Biochemist: The target is the NhaA-type Na+/H+ antiporter from Patulibacter.

Target sequence: MDPAGTRPGAIRPDDHACGPLDGPPVVLYGDATCPRCQDATRFLRAAPVRLVWRHLVLRARGPRPRALAGALEAAARQDAFWPFLDRLLADPGRQDDPDLWALARELGLDVERFERDRRDEAATARIDADLADGLSAGASGTPAIVVAGGVDHGIPDEAWIQALLAERAT

Starting minibinder: SLEEFFELAESIRASPGENYEENLERLEEEFEKLRAEMEEEGSSEEDIEELTLEYLEVAEILEFLIKKSQ

Predicted structure:
Amino acid sequence: MDPAGTRPGAIRPDDHACGPLDGPPVVLYGDATCPRCQDATRFLRAAPVRLVWRHLVLRARGPRPRALAGALEAAARQDAFWPFLDRLLADPGRQDDPDLWALARELGLDVERFERDRRDEAATARIDADLADGLSAGASGTPAIVVAGGVDHGIPDEAWIQALLAERAT
Amino acid sequence: SLEEFFELAESIRASPGENYEENLERLEEEFEKLRAEMEEEGSSEEDIEELTLEYLEVAEILEFLIKKSQ
């Protein structure tokens, strides 16, 4: 199998996805500490798209982005990826470990399982794979928005959405 | 200047090209020169940190592409 045959922007069965199943797929490579990712996610969640979040965790940004990505993977295993992400993006000043534990409790998660899962080998592997995939797809910062036509950086606007929807209709 | 460095970094991000190692060398040279100038001039810690973070991000991306191309 040709490794290059995997399409950038194609949704995978294990992706963290939301929005209409038949909406055009939009993959956001992001970092929960990033304010522009917050704005882009809010905009795209309101759009008629099938939104996927993948991690883009650069070492250069320090340890916090990886810690948040691990927390998101742990929340995902308890069916809480999107509620957890929404809370992280809504309150960027409350993203340290005690805040993550408090959020897990507020969402009704098993906190001991959450703490164990967020640093395990599977979470680490997924975070590393998402970074490699994002950089290979042309991401050069966050947010990077990948669709069938390529990679856009920054926050999408209404014109961007209309162009995406128009292309799909043809 | 600080502006010139960020323009170089943005240019590399937009089109890293096939010259990943050359671009990394250019970026490192410009970063070290500018950081030294800023330290000598007494620039704020915040400005030097902003420069450093941009350098480290772009360098990390180029290092990935170099490794992938091997």

All structures and binding effects discussed here are computed predictions, not experimental results.

What does the binder change L65->H do?

Structural biologist: Predicted binding is improved. On helix 3, leucine and histidine both just graze target L135, while binder E57 loses its packing against target A60 and R61. These contacts don't explain the gain. The mutant becomes the template, the design on which further changes are made.

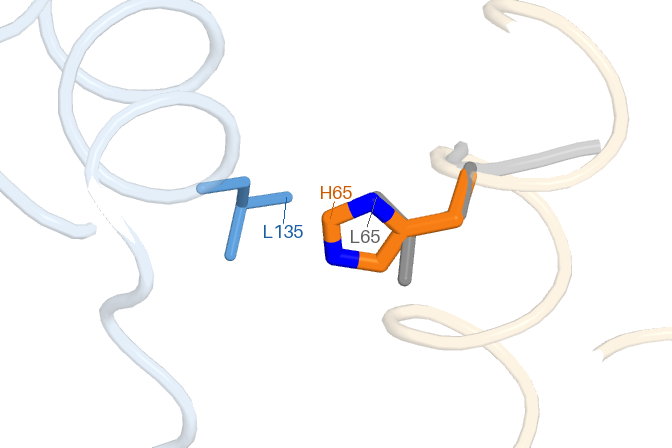
L65->H near target L135, with the old side chain gray, the new one orange and target residues blue. Dashes in these pictures mark polar contacts in a single prediction; a bond that most other predictions lack is treated as absent in the text.

Biochemist: What about L56->M, on the same helix?

Structural biologist: Predicted binding is unchanged. Leucine only brushes target A60, whereas the longer, flexible methionine settles against it. That closer contact seems to add little, and the template keeps L56.

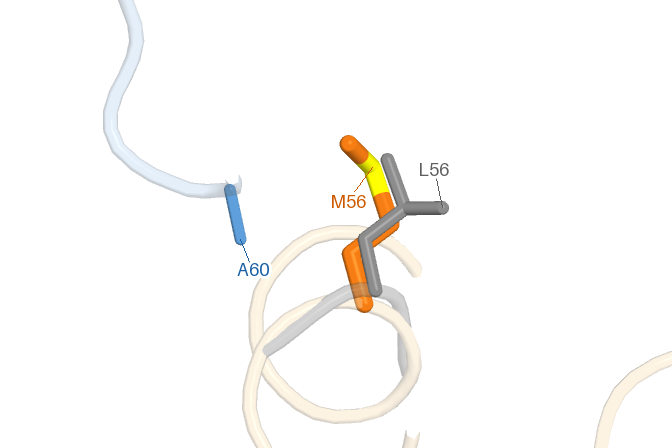
L56->M beside target A60.

Biochemist: And E60->I together with K68->H, both on helix 3?

Structural biologist: A large predicted loss, so neither is kept. Binder E60 lies against target L58 and R59 and hydrogen-bonds to the backbone of R59 and A60, while binder K68 hydrogen-bonds to target S136. The mutant cannot be placed reliably, so its contacts are unknown. Isoleucine's side chain cannot form glutamate's hydrogen bonds, a plausible cause, but the two changes aren't separated.

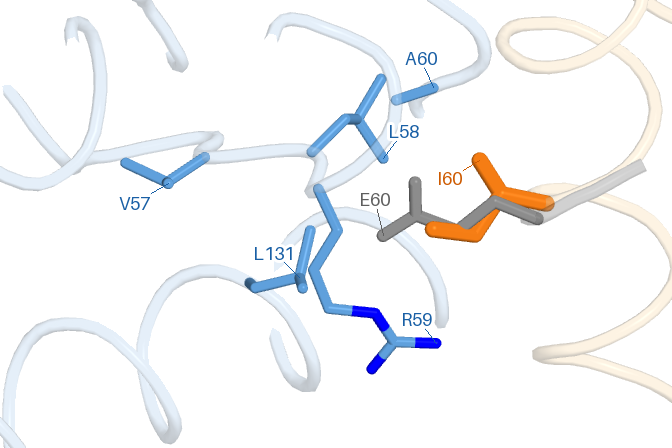
E60->I overlaid on the template's pose, near target L58, R59 and A60.

Biochemist: How does F64->H fare?

Structural biologist: Predicted binding is reduced, and F64 stays. Either ring reaches from helix 3 to target A132 and L135, and the mutant's H65 also makes fuller contact with L135. That patch is nonpolar, so it probably prefers phenylalanine to the smaller, more polar histidine.

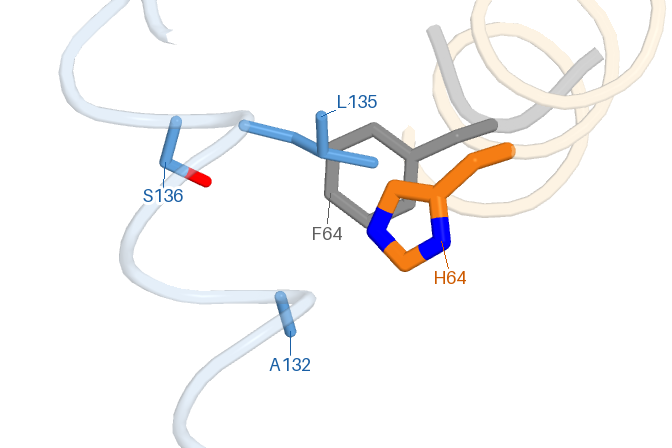
F64->H with target A132, L135 and S136.

Biochemist: What happens with E57->R, a charge reversal on helix 3?

Structural biologist: Predicted binding is greatly reduced. Glutamate touches target L58 and forms a salt bridge with target R61. Arginine keeps the L58 contact and adds a hydrogen bond to the backbone of target S140, but the bridge is gone. A positive charge likely suits the neighborhood of R61 poorly. The template retains E57.

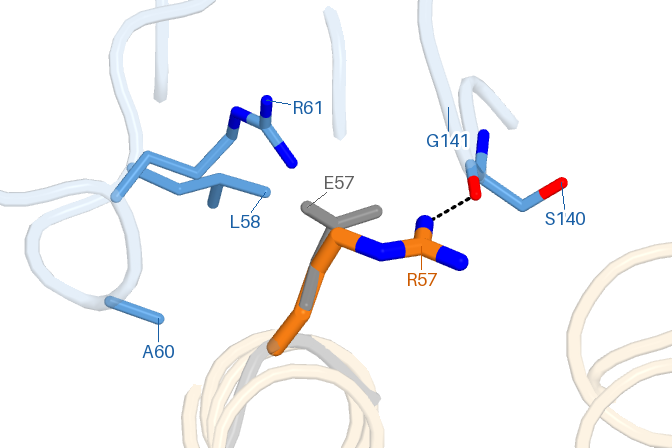
E57->R among target L58, R61 and S140.

Biochemist: And G17->F with L53->T?

Structural biologist: This pair gives a predicted gain, and both enter the template. In a binder loop, G17 has no lasting contact, but phenylalanine lies against target S136 and G138. On helix 3, position 53 skims target A60 with either side chain. Binder E57 also regains its packing against target R61. The ring's added contact is an attractive explanation, though neither change is tested alone.

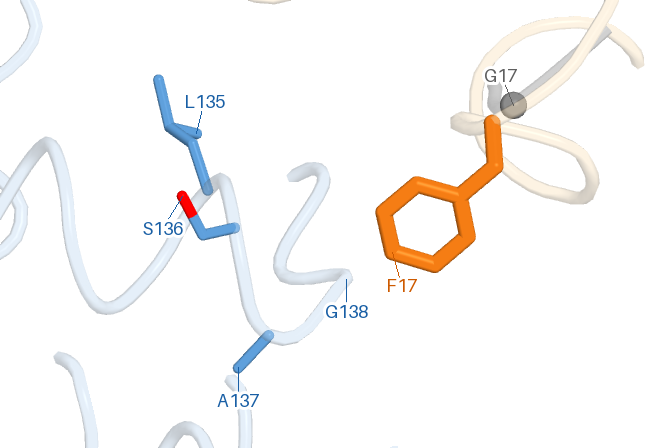
G17->F beside target L135, S136, A137 and G138.

Biochemist: What comes of E50->A plus E57->D, on helix 3?

Structural biologist: A predicted loss, leaving the template as it is. Binder position 50 has no stable contact before or after. Aspartate at 57 keeps the target L58 contact and R61 salt bridge but no longer nestles against A60 and R61. Binder E60 also loses its hydrogen bond to the target A60 backbone. The shorter acid may lack the necessary reach.

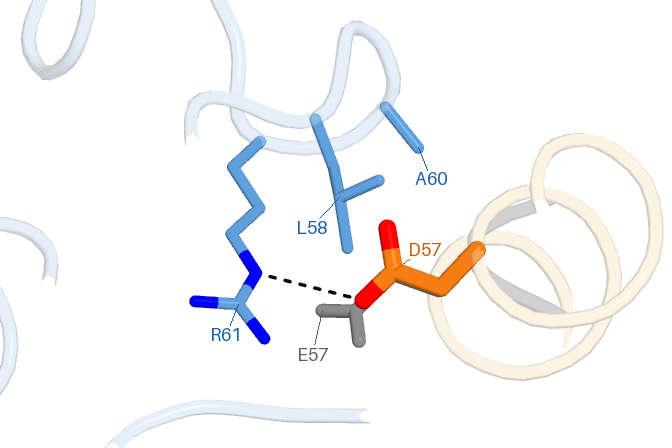
E57->D, from the mutant with E50->A, near target L58, A60 and R61.

Biochemist: How about E57->V?

Structural biologist: Predicted binding is reduced, so E57 remains. Valine touches target A60 and R61 but gives up the L58 contact and the salt bridge. Binder R13 now sits close to target R61, positive beside positive, which suggests that the acid also helps balance charge here.

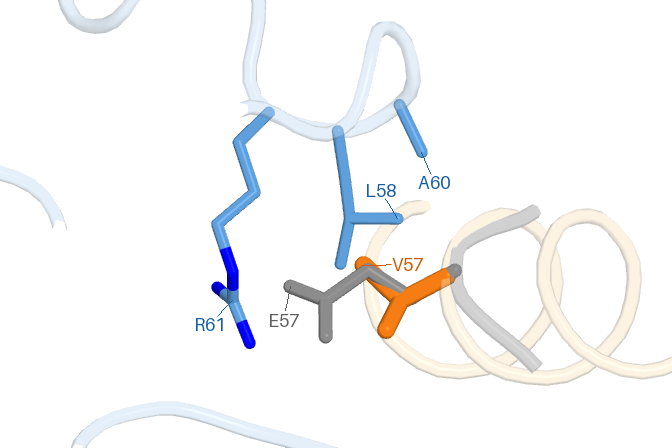
E57->V with target L58, A60 and R61.

Biochemist: What do F17->L and F64->D do together?

Structural biologist: They bring a large predicted loss and are dropped. In the template, F17 covers target S136 and G138, and F64 covers target A132 and L135. The mutant has no dependable bound arrangement to compare. Burying aspartate against a nonpolar patch would probably be costly, but losing the loop's ring could contribute too.

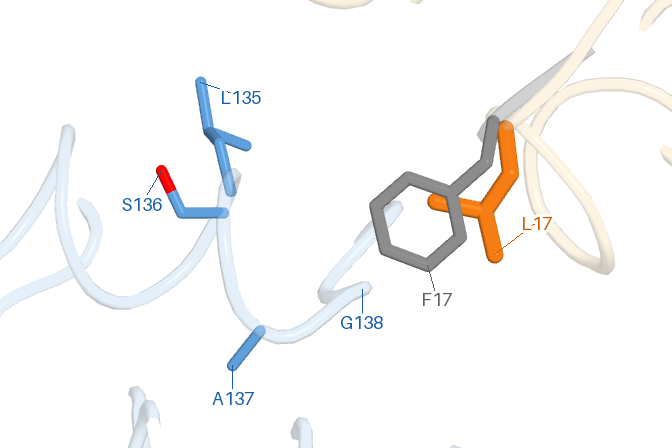
F17->L overlaid on the template's pose, near target S136, A137 and G138.

Biochemist: And P16->I combined with E57->D?

Structural biologist: Predicted binding is unchanged, and neither is adopted. In the binder loop, proline only grazes target G138 and S140, whereas isoleucine rests against S140. Binder D57 again keeps its salt bridge but loses packing with target A60 and R61, and binder E60 loses its bond to the A60 backbone. Opposing effects may be cancelling.

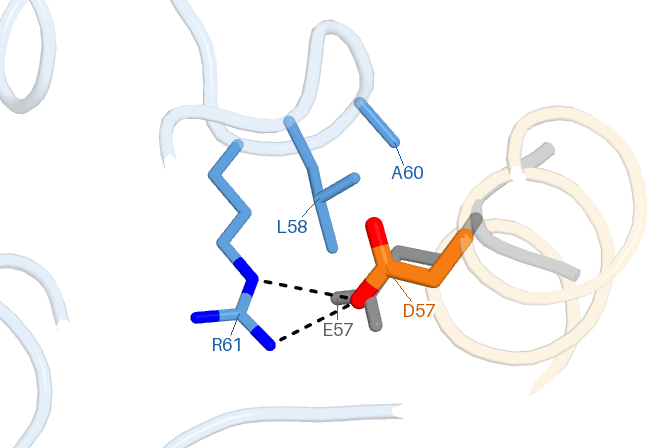
E57->D, from the mutant with P16->I, near target L58, A60 and R61.

Biochemist: What if P16->I comes with E60->Q?

Structural biologist: There is no clear predicted gain or loss, so the template stands. Binder I16 meets both target G138 and S140. Glutamine at 60 preserves the contacts with target L58 and R59 and the hydrogen bond to the R59 backbone, but loses the R59 salt bridge and the A60 backbone bond. Binder T53 makes fuller contact with target A60. The added packing could be masking a cost of glutamine.

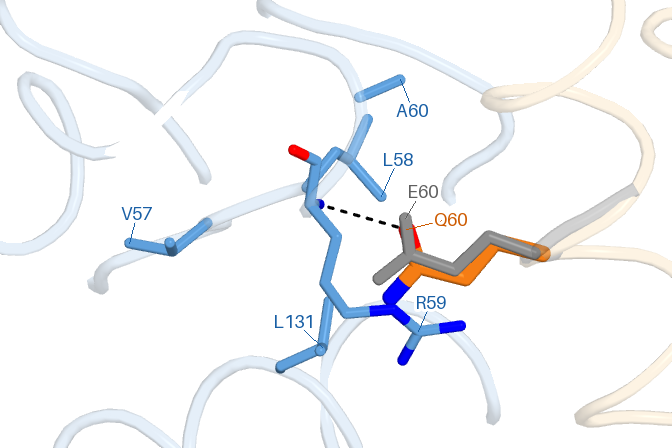
E60->Q beside target L58, R59 and A60.

Biochemist: What does R13->H do, on helix 1?

Structural biologist: Predicted binding is sharply reduced. Arginine lies against target S140, hydrogen-bonds to its backbone, and also bonds to S140 through its own backbone. Histidine retains the packing and the bond to the target backbone, but the bond from the binder backbone disappears. Arginine's length and flexibility may permit a geometry that the short ring cannot match. R13 stays.

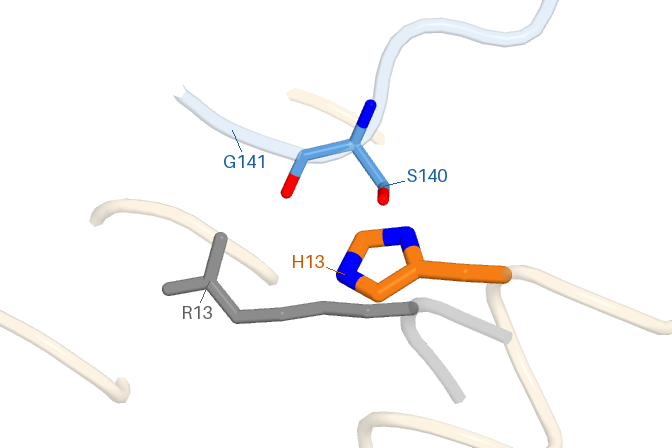
R13->H next to target S140 and G141.

Biochemist: And E57->D by itself?

Structural biologist: It gives a predicted loss and isn't kept. The salt bridge survives, but packing against target A60 and R61 goes, as does binder E60's bond to the A60 backbone. Charge alone therefore seems insufficient. This change could account for the loss seen alongside E50->A, and it suggests that P16->I compensates when paired with it.

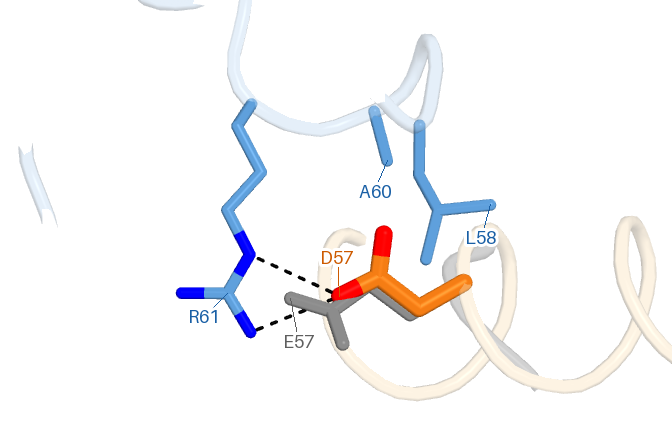
E57->D alone, with target L58, A60 and R61.

Biochemist: How does K68->S turn out?

Structural biologist: Predicted binding is unchanged. Near the end of helix 3, lysine hydrogen-bonds to target S136, while serine makes no persistent contact. That bond appears dispensable, which points toward E60->I in the earlier loss with K68->H, although histidine might behave differently from serine. The template keeps K68.

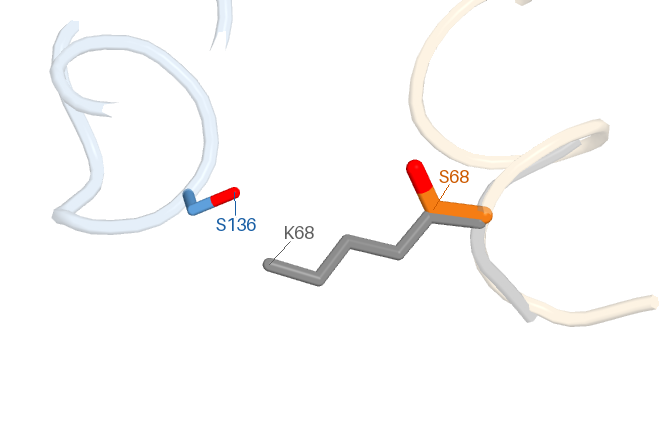
K68->S near target S136.

Biochemist: What about P16->I with L56->G?

Structural biologist: Predicted binding is improved, and this mutant becomes the template. Isoleucine turns proline's glancing contact with target G138 and S140 into close packing. Binder L56, which by now rests against target A60, gives way to a glycine that hardly reaches it. A benefit from I16 would fit the earlier pairs, but the share due to each change is unresolved.

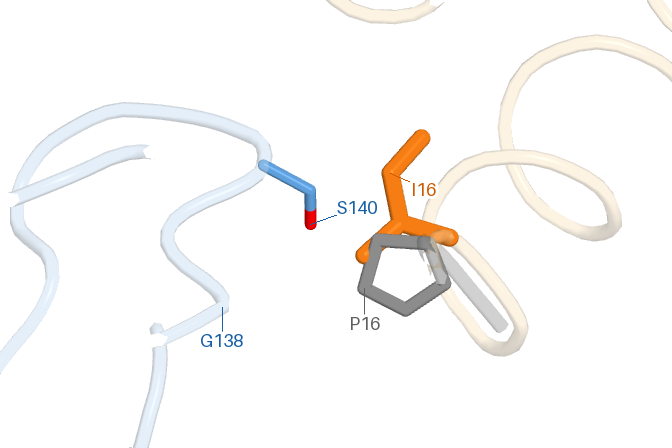
P16->I beside target G138 and S140.

Biochemist: And R13->N with F17->Q?

Structural biologist: The predicted loss is large, and neither is carried forward. Binder R13 hydrogen-bonds to target S140, and binder F17 spans target S136, A137 and G138. Neither amide replacement holds a steady contact, and binder I16 loses target S140 as well. This side of the interface seems to loosen, though neither change can be singled out.

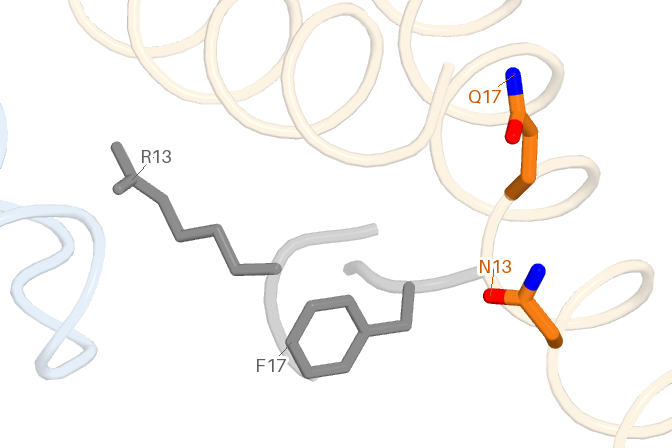
R13->N and F17->Q, with the template overlaid on the mutant's pose and no target residue near enough to draw.

Biochemist: Which design comes out best overall?

Structural biologist: The template carrying P16->I, G17->F, L53->T, L56->G and L65->H, with a large predicted gain over the start and a confidently modelled interface.

Final sequence: SLEEFFELAESIRASIFENYEENLERLEEEFEKLRAEMEEEGSSEEDIEELTTEYGEVAEILEFHIKKSQ

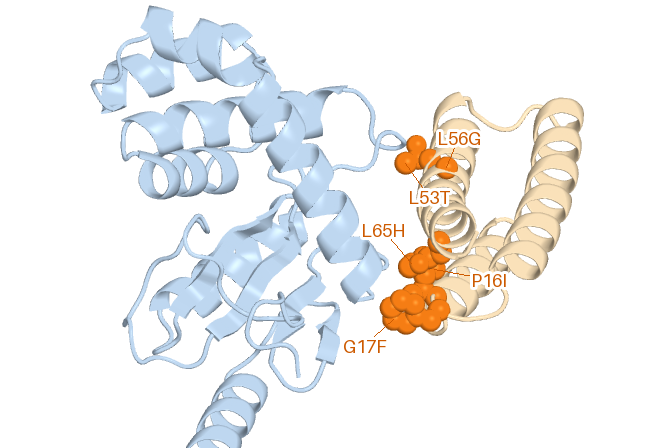
The whole final complex, with the target pale blue, the binder pale orange and side chains that differ from the start as orange spheres.

Biochemist: What does this target want from a binder?

Structural biologist: Around target S136 to S140, the predictions favor arginine at binder position 13 for hydrogen bonding, with bulky nonpolar loop residues, I16 and F17, covering the target's small residues. Support for those two comes from paired changes.

Against the target's positively charged L58 to R61 loop, they favor glutamates on helix 3. Binder position 57 appears to need both negative charge and reach, while 60 seems to need a group that hydrogen-bonds to the target backbone, with glutamine tolerated alongside I16.

The target's A132 and L135 patch favors phenylalanine at binder position 64. In the final model, binder H65 hydrogen-bonds to the target L135 backbone, and binder I61, never varied, touches target L58, L135 and S140. Binder positions 56 and 68 look more forgiving.

The predictions argue against shortening, neutralizing or reversing the acid at binder position 57, putting a polar residue at 64, replacing R13 with a shorter side chain and, less certainly, making 60 nonpolar.